Engineer: The target is a bacterial PilZ domain-containing protein: MDMSGEGERREFFRIQDRIPLEFRGISREEFLKLQDAIRYNSTQVVDRLHELYFLEPDGEPGDETDELHTCMRMINKKLDTIIEILRKSAVSENYTTVTTEVNISGAGVQFRCDVPLTEGNFVELKLVVPLFPYPKITCLCQAVRVENDHGETGPQRVALKFMVIHEKDRDILINYIFVKERQYLRQKKETTS
The starting design is a 63-residue minibinder: MSVLEELKELFSEEDYEEFLEAWENATSNEFFSAAEELMERNGLPYDDRLLDRAYFAYRRHRR

Predicted starting complex, target first:
């Protein structure tokens, strides 16, 4: 079946949205060293989400002290998350930081950037999923396509493939994509009615 | 139609058996890579929707 006449070129993207990104180019040696760190970072995010849900008392109703303790735990978790975001922002000085329109799927992301990248480059990428609780996903990527629509005068369009990403981070990402797809379809129906 | 039923029609018989082996036995990252490779071998869509659907279904199957 003819998928569109030009259908051999891979589309990494299902949903367009504006997403905060941090990225830096890395060597192959760094890529290999970072694989375990990526595993640990995803584990930390999952552990925090897990702590949020398991530290709440199981269905014990009605004790005002218990409810206040639960509320304070949730507030502390939100504050810890904010502190972590601020701390990582201060430590990320060797990263390119941008909030930009991206096309994204469970397999990869495409966006425009001014930082020169070449096909085959390895990239450490952090992105903030814009769905509560706004987890930051860290993954290792390879640039599989770099295009410049305006020669050397404009931003390059870069397609990054996720080469190393924790399974739970990919779960979060794909869930976000489905949520946004449903929202887009709902808004489209409202606009055409 | 479920993603499994869709893939059964789209994959060769041999590739669908390979897919089912990954579906039952692979870790999540192994499954994602195997499904991606099988879809490429069969010339399936490059827009990643089918791959994301397959992975999402796999995760529910394994929970």
Where do they meet?

Analyst: The binder's third and fourth helices cover a target surface combining a basic stretch around Arg10 and Arg14, a loop at Ser105 to Ala107, and a helix with nonpolar Ile174 and Phe178 among charged Glu167, Arg170, Asp171 and Glu181. Every structure here is modelled, and the effects on binding are computed from those models, not measured.

Engineer: What does F32N+D48N+F56L do to the starting design?

Analyst: Computed binding goes down. In the binder's third helix, Asn32 keeps the target's Arg170 but loses the phenyl ring's contact with Gly106 and Ala107. In the fourth, Asn48 gives up a salt bridge to Arg10, while Leu56 reaches more neighbors. The blame can't be assigned to one swap.

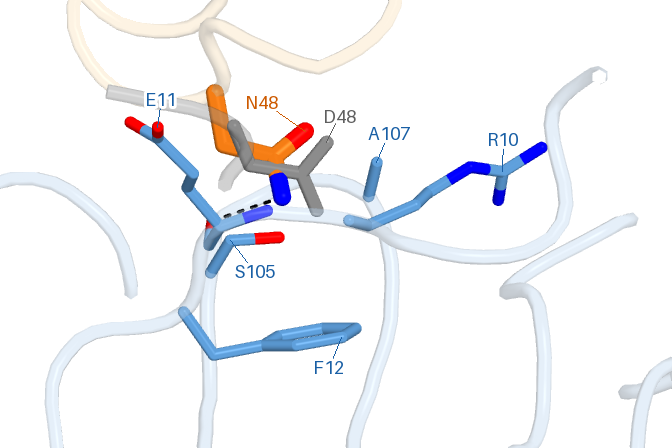
D48N, with the old side chain gray, the new one orange, and target residues including Arg10, Glu11 and Ser105 blue. In every panel, a dashed line is a polar contact in that particular model; the discussion ignores those that don't recur across predictions.

Engineer: And P45E+R53M+R63Q?

Analyst: That mutant ranks better and becomes the baseline. Binder loop positions 45 and 63 have no lasting target contact before or after. Met53, in the fourth helix, lies against the target's Phe178 as arginine did. An uncharged chain may suit that ring, but the contacts don't explain the gain.

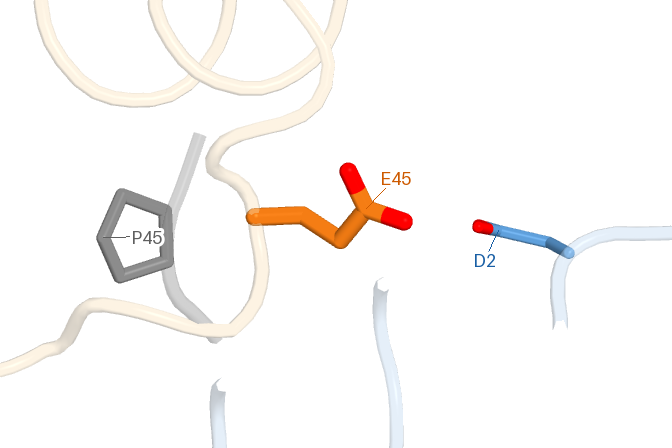
P45E and target Asp2, with the old binder overlaid on the new pose.

Engineer: How about N29D+R59K?

Analyst: A large predicted loss. Arg59, in the binder's fourth helix, bridges to both Glu167 and Asp171 on the target, whereas lysine holds only Asp171. Asp29, in the third helix, also brings negative charge near Glu167. Either could hurt.

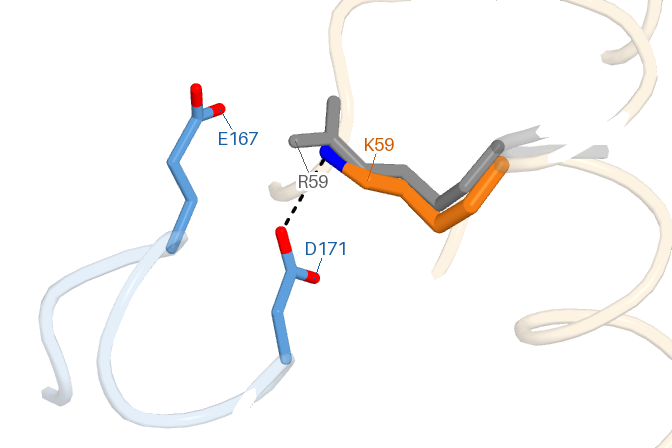
R59K with target Glu167 and Asp171.

Engineer: What happens with N29K+F32W+E45K?

Analyst: It ranks far worse. The model can't place this binder reliably, so there are no new contacts to read. Tryptophan may be too bulky where Phe32 meets the target's Gly106 and Ala107, though the two added lysines could matter too.

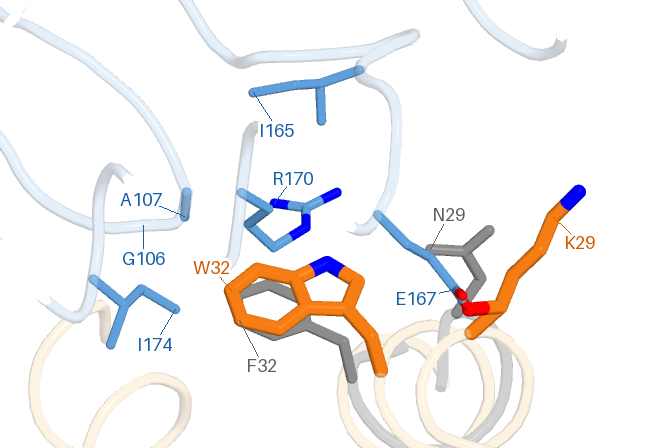
F32W and N29K near target Gly106, Ala107, Ile165 and Arg170.

Engineer: And S28T+Y46F+R49N?

Analyst: Predicted binding is sharply reduced, and the pose shifts. Thr28, in the third helix, adds hydrogen bonds, and loop residue 46 moves from the target's Arg9 to Ala107, Val144 and Lys161. Asn49, in the fourth helix, loses the salt bridge to Glu181, while binder Asp52 and Met53 slip off Ile174 and Phe178, respectively. The new contacts apparently don't compensate.

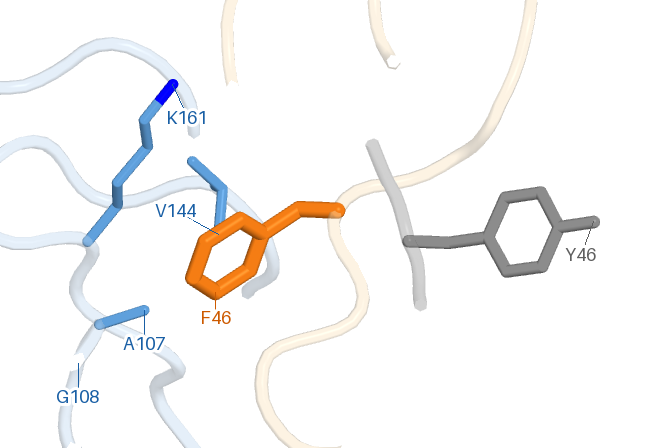
Y46F near target Ala107, Val144 and Lys161, with the old binder overlaid on the new pose.

Engineer: What about S28H+F32E+Y55Q?

Analyst: Computed binding goes far down, with no dependable placement. The swaps remove Ser28's hydrogen-bonding hydroxyl at the target's Glu167 and two aromatic rings: Phe32, and fourth-helix Tyr55, which rests on Arg170 and Ile174. Polar replacements plausibly cover those surfaces poorly.

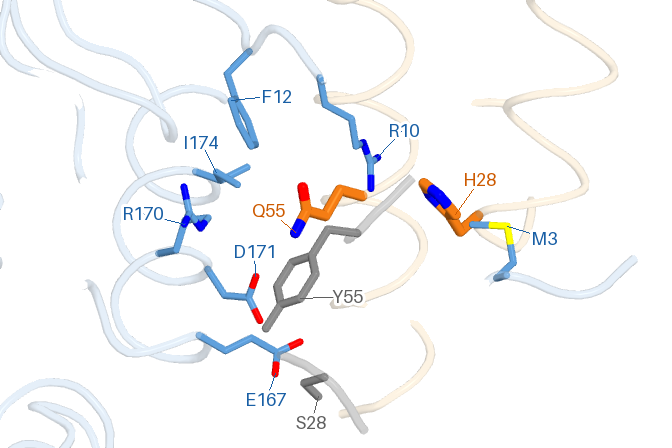
Y55Q and S28H near target Glu167, Arg170, Asp171 and Ile174.

Engineer: How does D48A+R59K fare?

Analyst: Far worse in the ranking. Ala48 drops the salt bridge that aspartate makes with the target's Arg14 in this baseline, and Lys59 again keeps Asp171 but loses Glu167. That repetition suggests arginine's broad guanidinium group is needed to span both acids, though neither mutant isolates it.

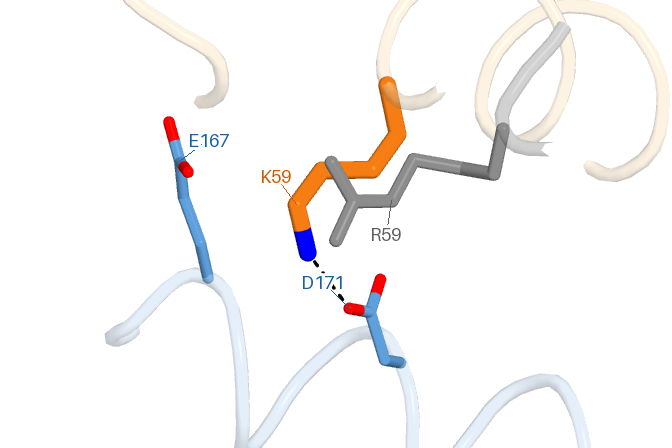
R59K beside target Glu167 and Asp171.

Engineer: And D48A+F56M?

Analyst: Predicted binding is improved, making this the baseline. Ala48 rests against the target's Arg14 without a salt bridge, and Met56 keeps Ile174 while letting go of Phe178. The contacts don't account for the gain. Still, alanine is tolerated here, which points to R59K as the previous mutant's problem.

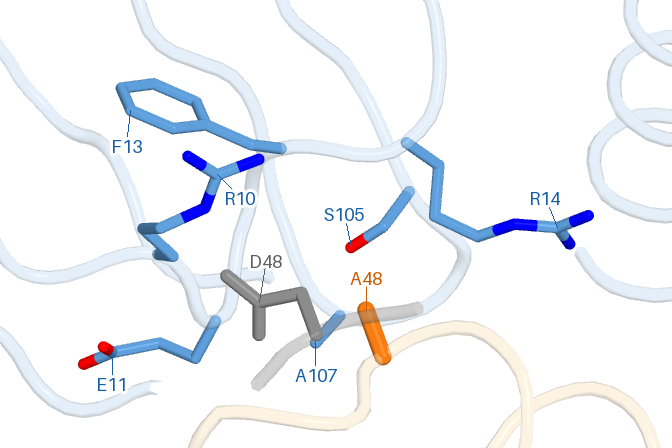
D48A with target Arg10, Arg14 and Ser105.

Engineer: What does E45H+A48Y give?

Analyst: Predicted binding is essentially unchanged, so the baseline stays. Tyr48 trades the target's Arg14 for Phe12, Ser105 and Ala107, and His45 loses a faint contact with Glu11. There seems to be room for a ring at 48, but no evident reward.

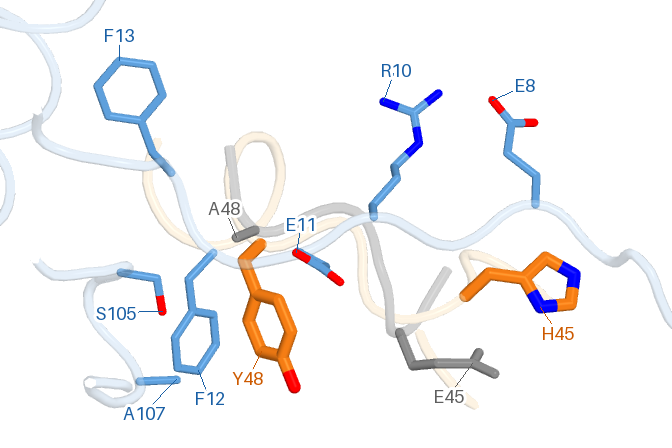
A48Y and E45H near target Glu11, Phe12, Ser105 and Ala107.

Engineer: And E36M+A48R?

Analyst: A steep predicted loss, with a shifted pose. Met36, in the binder's third helix, can't keep glutamate's salt bridge to the target's Lys161. Arg48 only grazes Phe13 and Ala107. Both swaps make the binder more positive opposite basic target residues, a plausible cause.

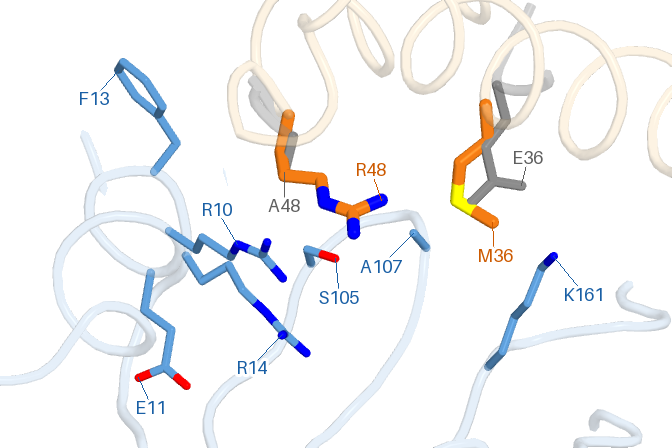
A48R and E36M near target Arg10, Arg14 and Lys161.

Engineer: What about F31L alone?

Analyst: It ranks much worse. Neither side chain at this third-helix position holds a steady target contact, yet nearby Ser28 loses its hydrogen bond to the target's Glu167. Phe31 may support the binder's own fold and so position its neighbors, but that is an inference.

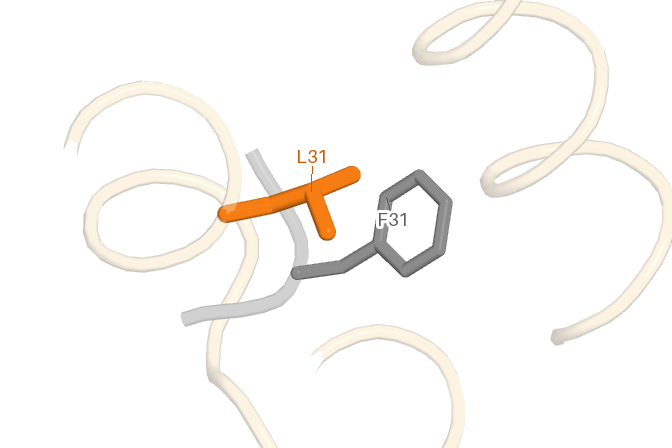
F31L, with no target residue close enough to draw.

Engineer: How does E45D+D52N do?

Analyst: Computed binding goes down heavily. Asn52 still lies against the target's Ile174 and Phe178, but loses aspartate's salt bridge to Arg14 and hydrogen bond to the Gly106 backbone. Position 45 is peripheral, so the missing charge at 52 is the likelier cause.

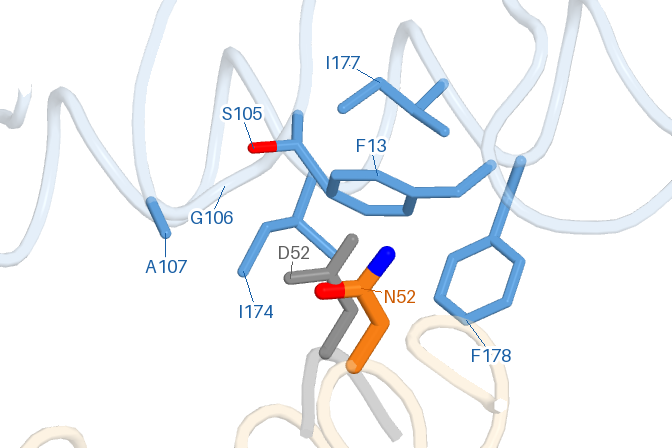
D52N with target Gly106, Ile174 and Phe178.

Engineer: And M56V?

Analyst: A predicted gain, and valine joins the baseline. Methionine lay against the target's Ile174, whereas valine only brushes it and Phe178. Binder Ser28 also loses contact with Glu167. A compact side chain may let the helix seat more comfortably, but the contacts don't show why this helps.

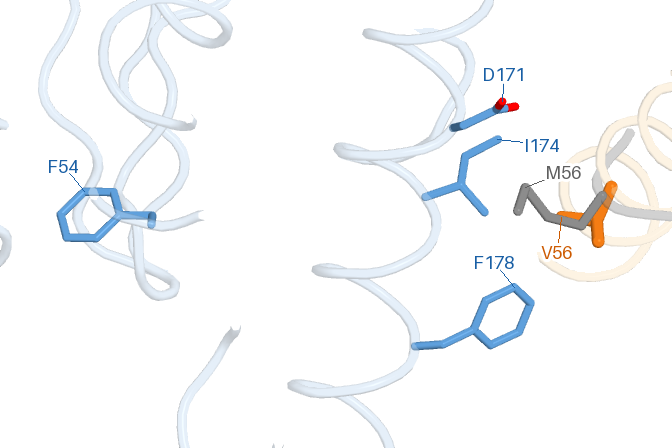
M56V near target Asp171, Ile174 and Phe178.

Engineer: What comes of N29F+R49M+M53I?

Analyst: Predicted binding is greatly reduced. In this baseline, Asn29 hydrogen-bonds to the target's Arg170 and the Ile165 backbone, which phenylalanine's ring can't do. Met49 keeps arginine's neighbors but not its salt bridge to Glu181, while Ile53 still meets Phe178. The lost polar links are the main suspects.

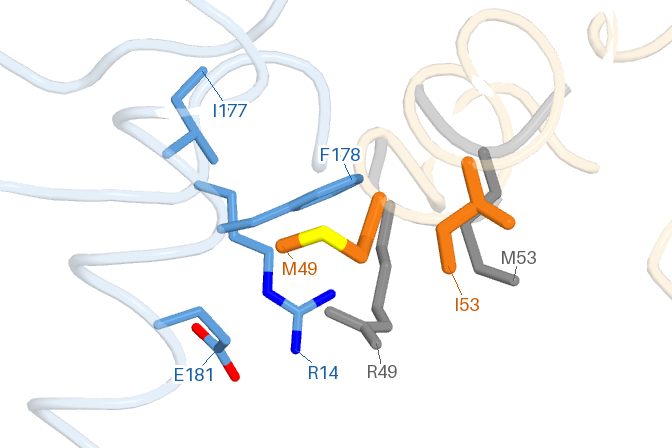
R49M and M53I with target Arg14, Phe178 and Glu181.

Engineer: And E36R+R49K?

Analyst: That ranks far worse, and the model finds no trustworthy arrangement. Arg36 puts a positive charge where glutamate paired with the target's Lys161, so repulsion is plausible. Lys49 preserves its charge, but its own effect can't be separated.

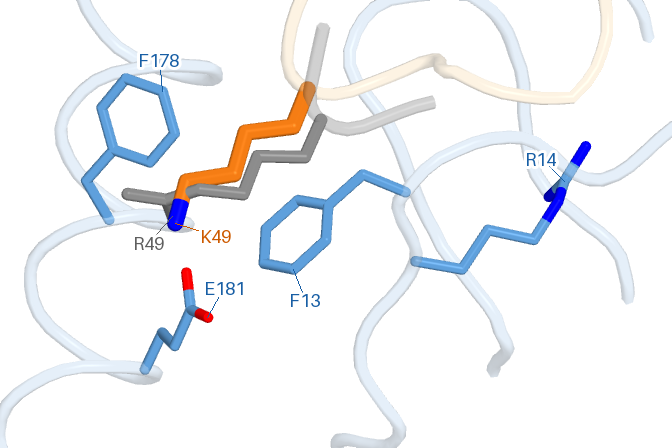
R49K near target Arg14, Phe178 and Glu181.

Engineer: What about R49Q by itself?

Analyst: Computed binding goes down. Glutamine still touches the target's Arg14 and removes the clash of like charges there, but it loses both Phe178 and the Glu181 salt bridge. Those contacts appear to outweigh the repulsion.

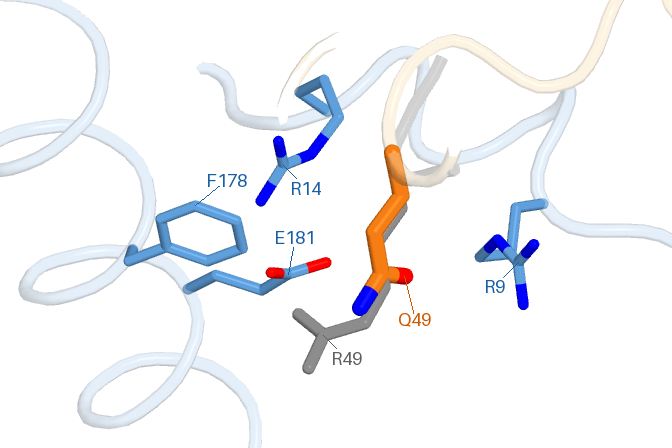
R49Q with target Arg14, Phe178 and Glu181.

Engineer: And R49D?

Analyst: A large predicted loss. An acid might seem to suit the target's Arg14, but Asp49 lies against Phe13 instead, away from Phe178 and Glu181. Binder Asp52 also loses its Arg14 salt bridge and its Phe178 contact. A short, negative side chain here seems to unsettle its neighbors as well.

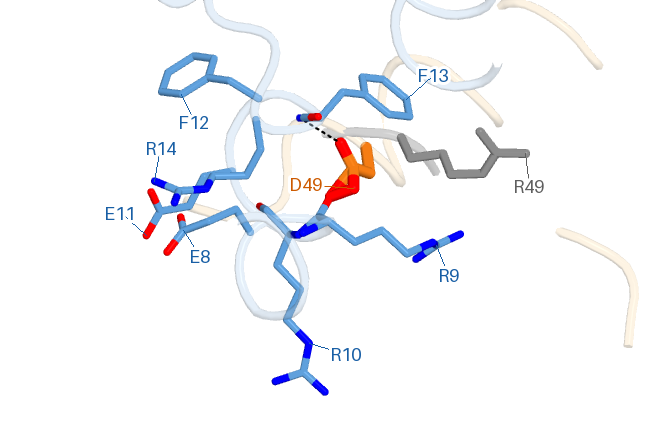
R49D near target Phe12, Phe13 and Arg14.

Engineer: How about N29M+A48F+D52Q?

Analyst: Predicted binding is strongly reduced, and the binder's position is too uncertain to interpret. The swaps remove Asn29's hydrogen-bonding amide and Asp52's charge. Tyrosine was tolerated at 48, so those removals look more suspect than the new ring.

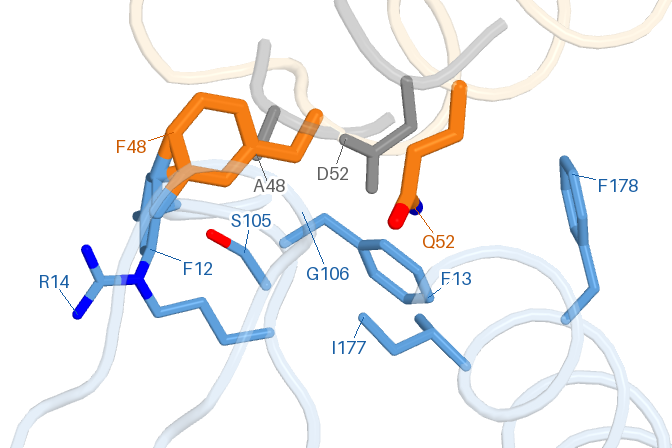
D52Q and A48F near target Arg14, Gly106 and Phe178.

Engineer: Which design comes out best overall?

Analyst: The baseline carrying P45E+D48A+R53M+F56V+R63Q, which ranks far better than the start and has a confidently predicted interface: MSVLEELKELFSEEDYEEFLEAWENATSNEFFSAAEELMERNGLEYDARLLDMAYVAYRRHRQ

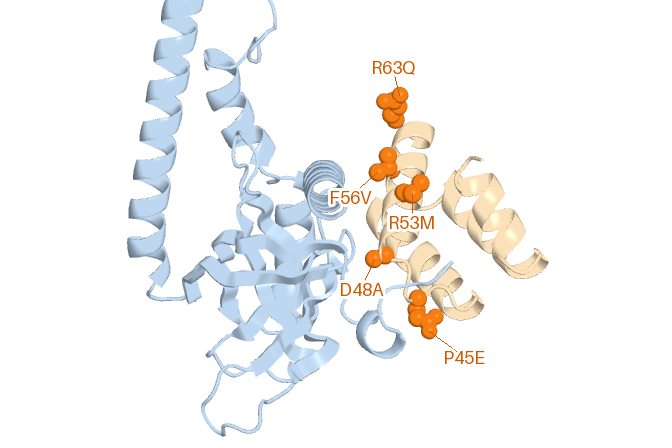
The final complex, with the target pale blue, the binder pale orange, and side chains that differ from the start as orange spheres.

Engineer: So what does this target want from a binder?

Analyst: The predictions favor matched charges around a nonpolar patch. On the binder's fourth helix, that means Arg49 reaching the target's Glu181 and Phe178, Asp52 engaging Arg14 and the Gly106 backbone, and Arg59 spanning Glu167 and Asp171. Tyr55 covers Arg170 and Ile174, and Met53 meets Phe178. Compact valine is preferred to methionine at 56, and alanine suffices at 48.

On the third helix, they favor Asn29 hydrogen-bonding to Arg170 and the Ile165 backbone, Phe32 over Gly106 and Ala107, and Glu36 paired with Lys161. Single swaps support only positions 31, 49 and 56; the rest is inferred from combined changes and contacts.

The predictions argue against removing or reversing the paired charges, using lysine at 59, adding positive charge opposite the target's basic residues, making the interface aromatics polar, or shrinking Phe31 to leucine just because it makes no steady target contact.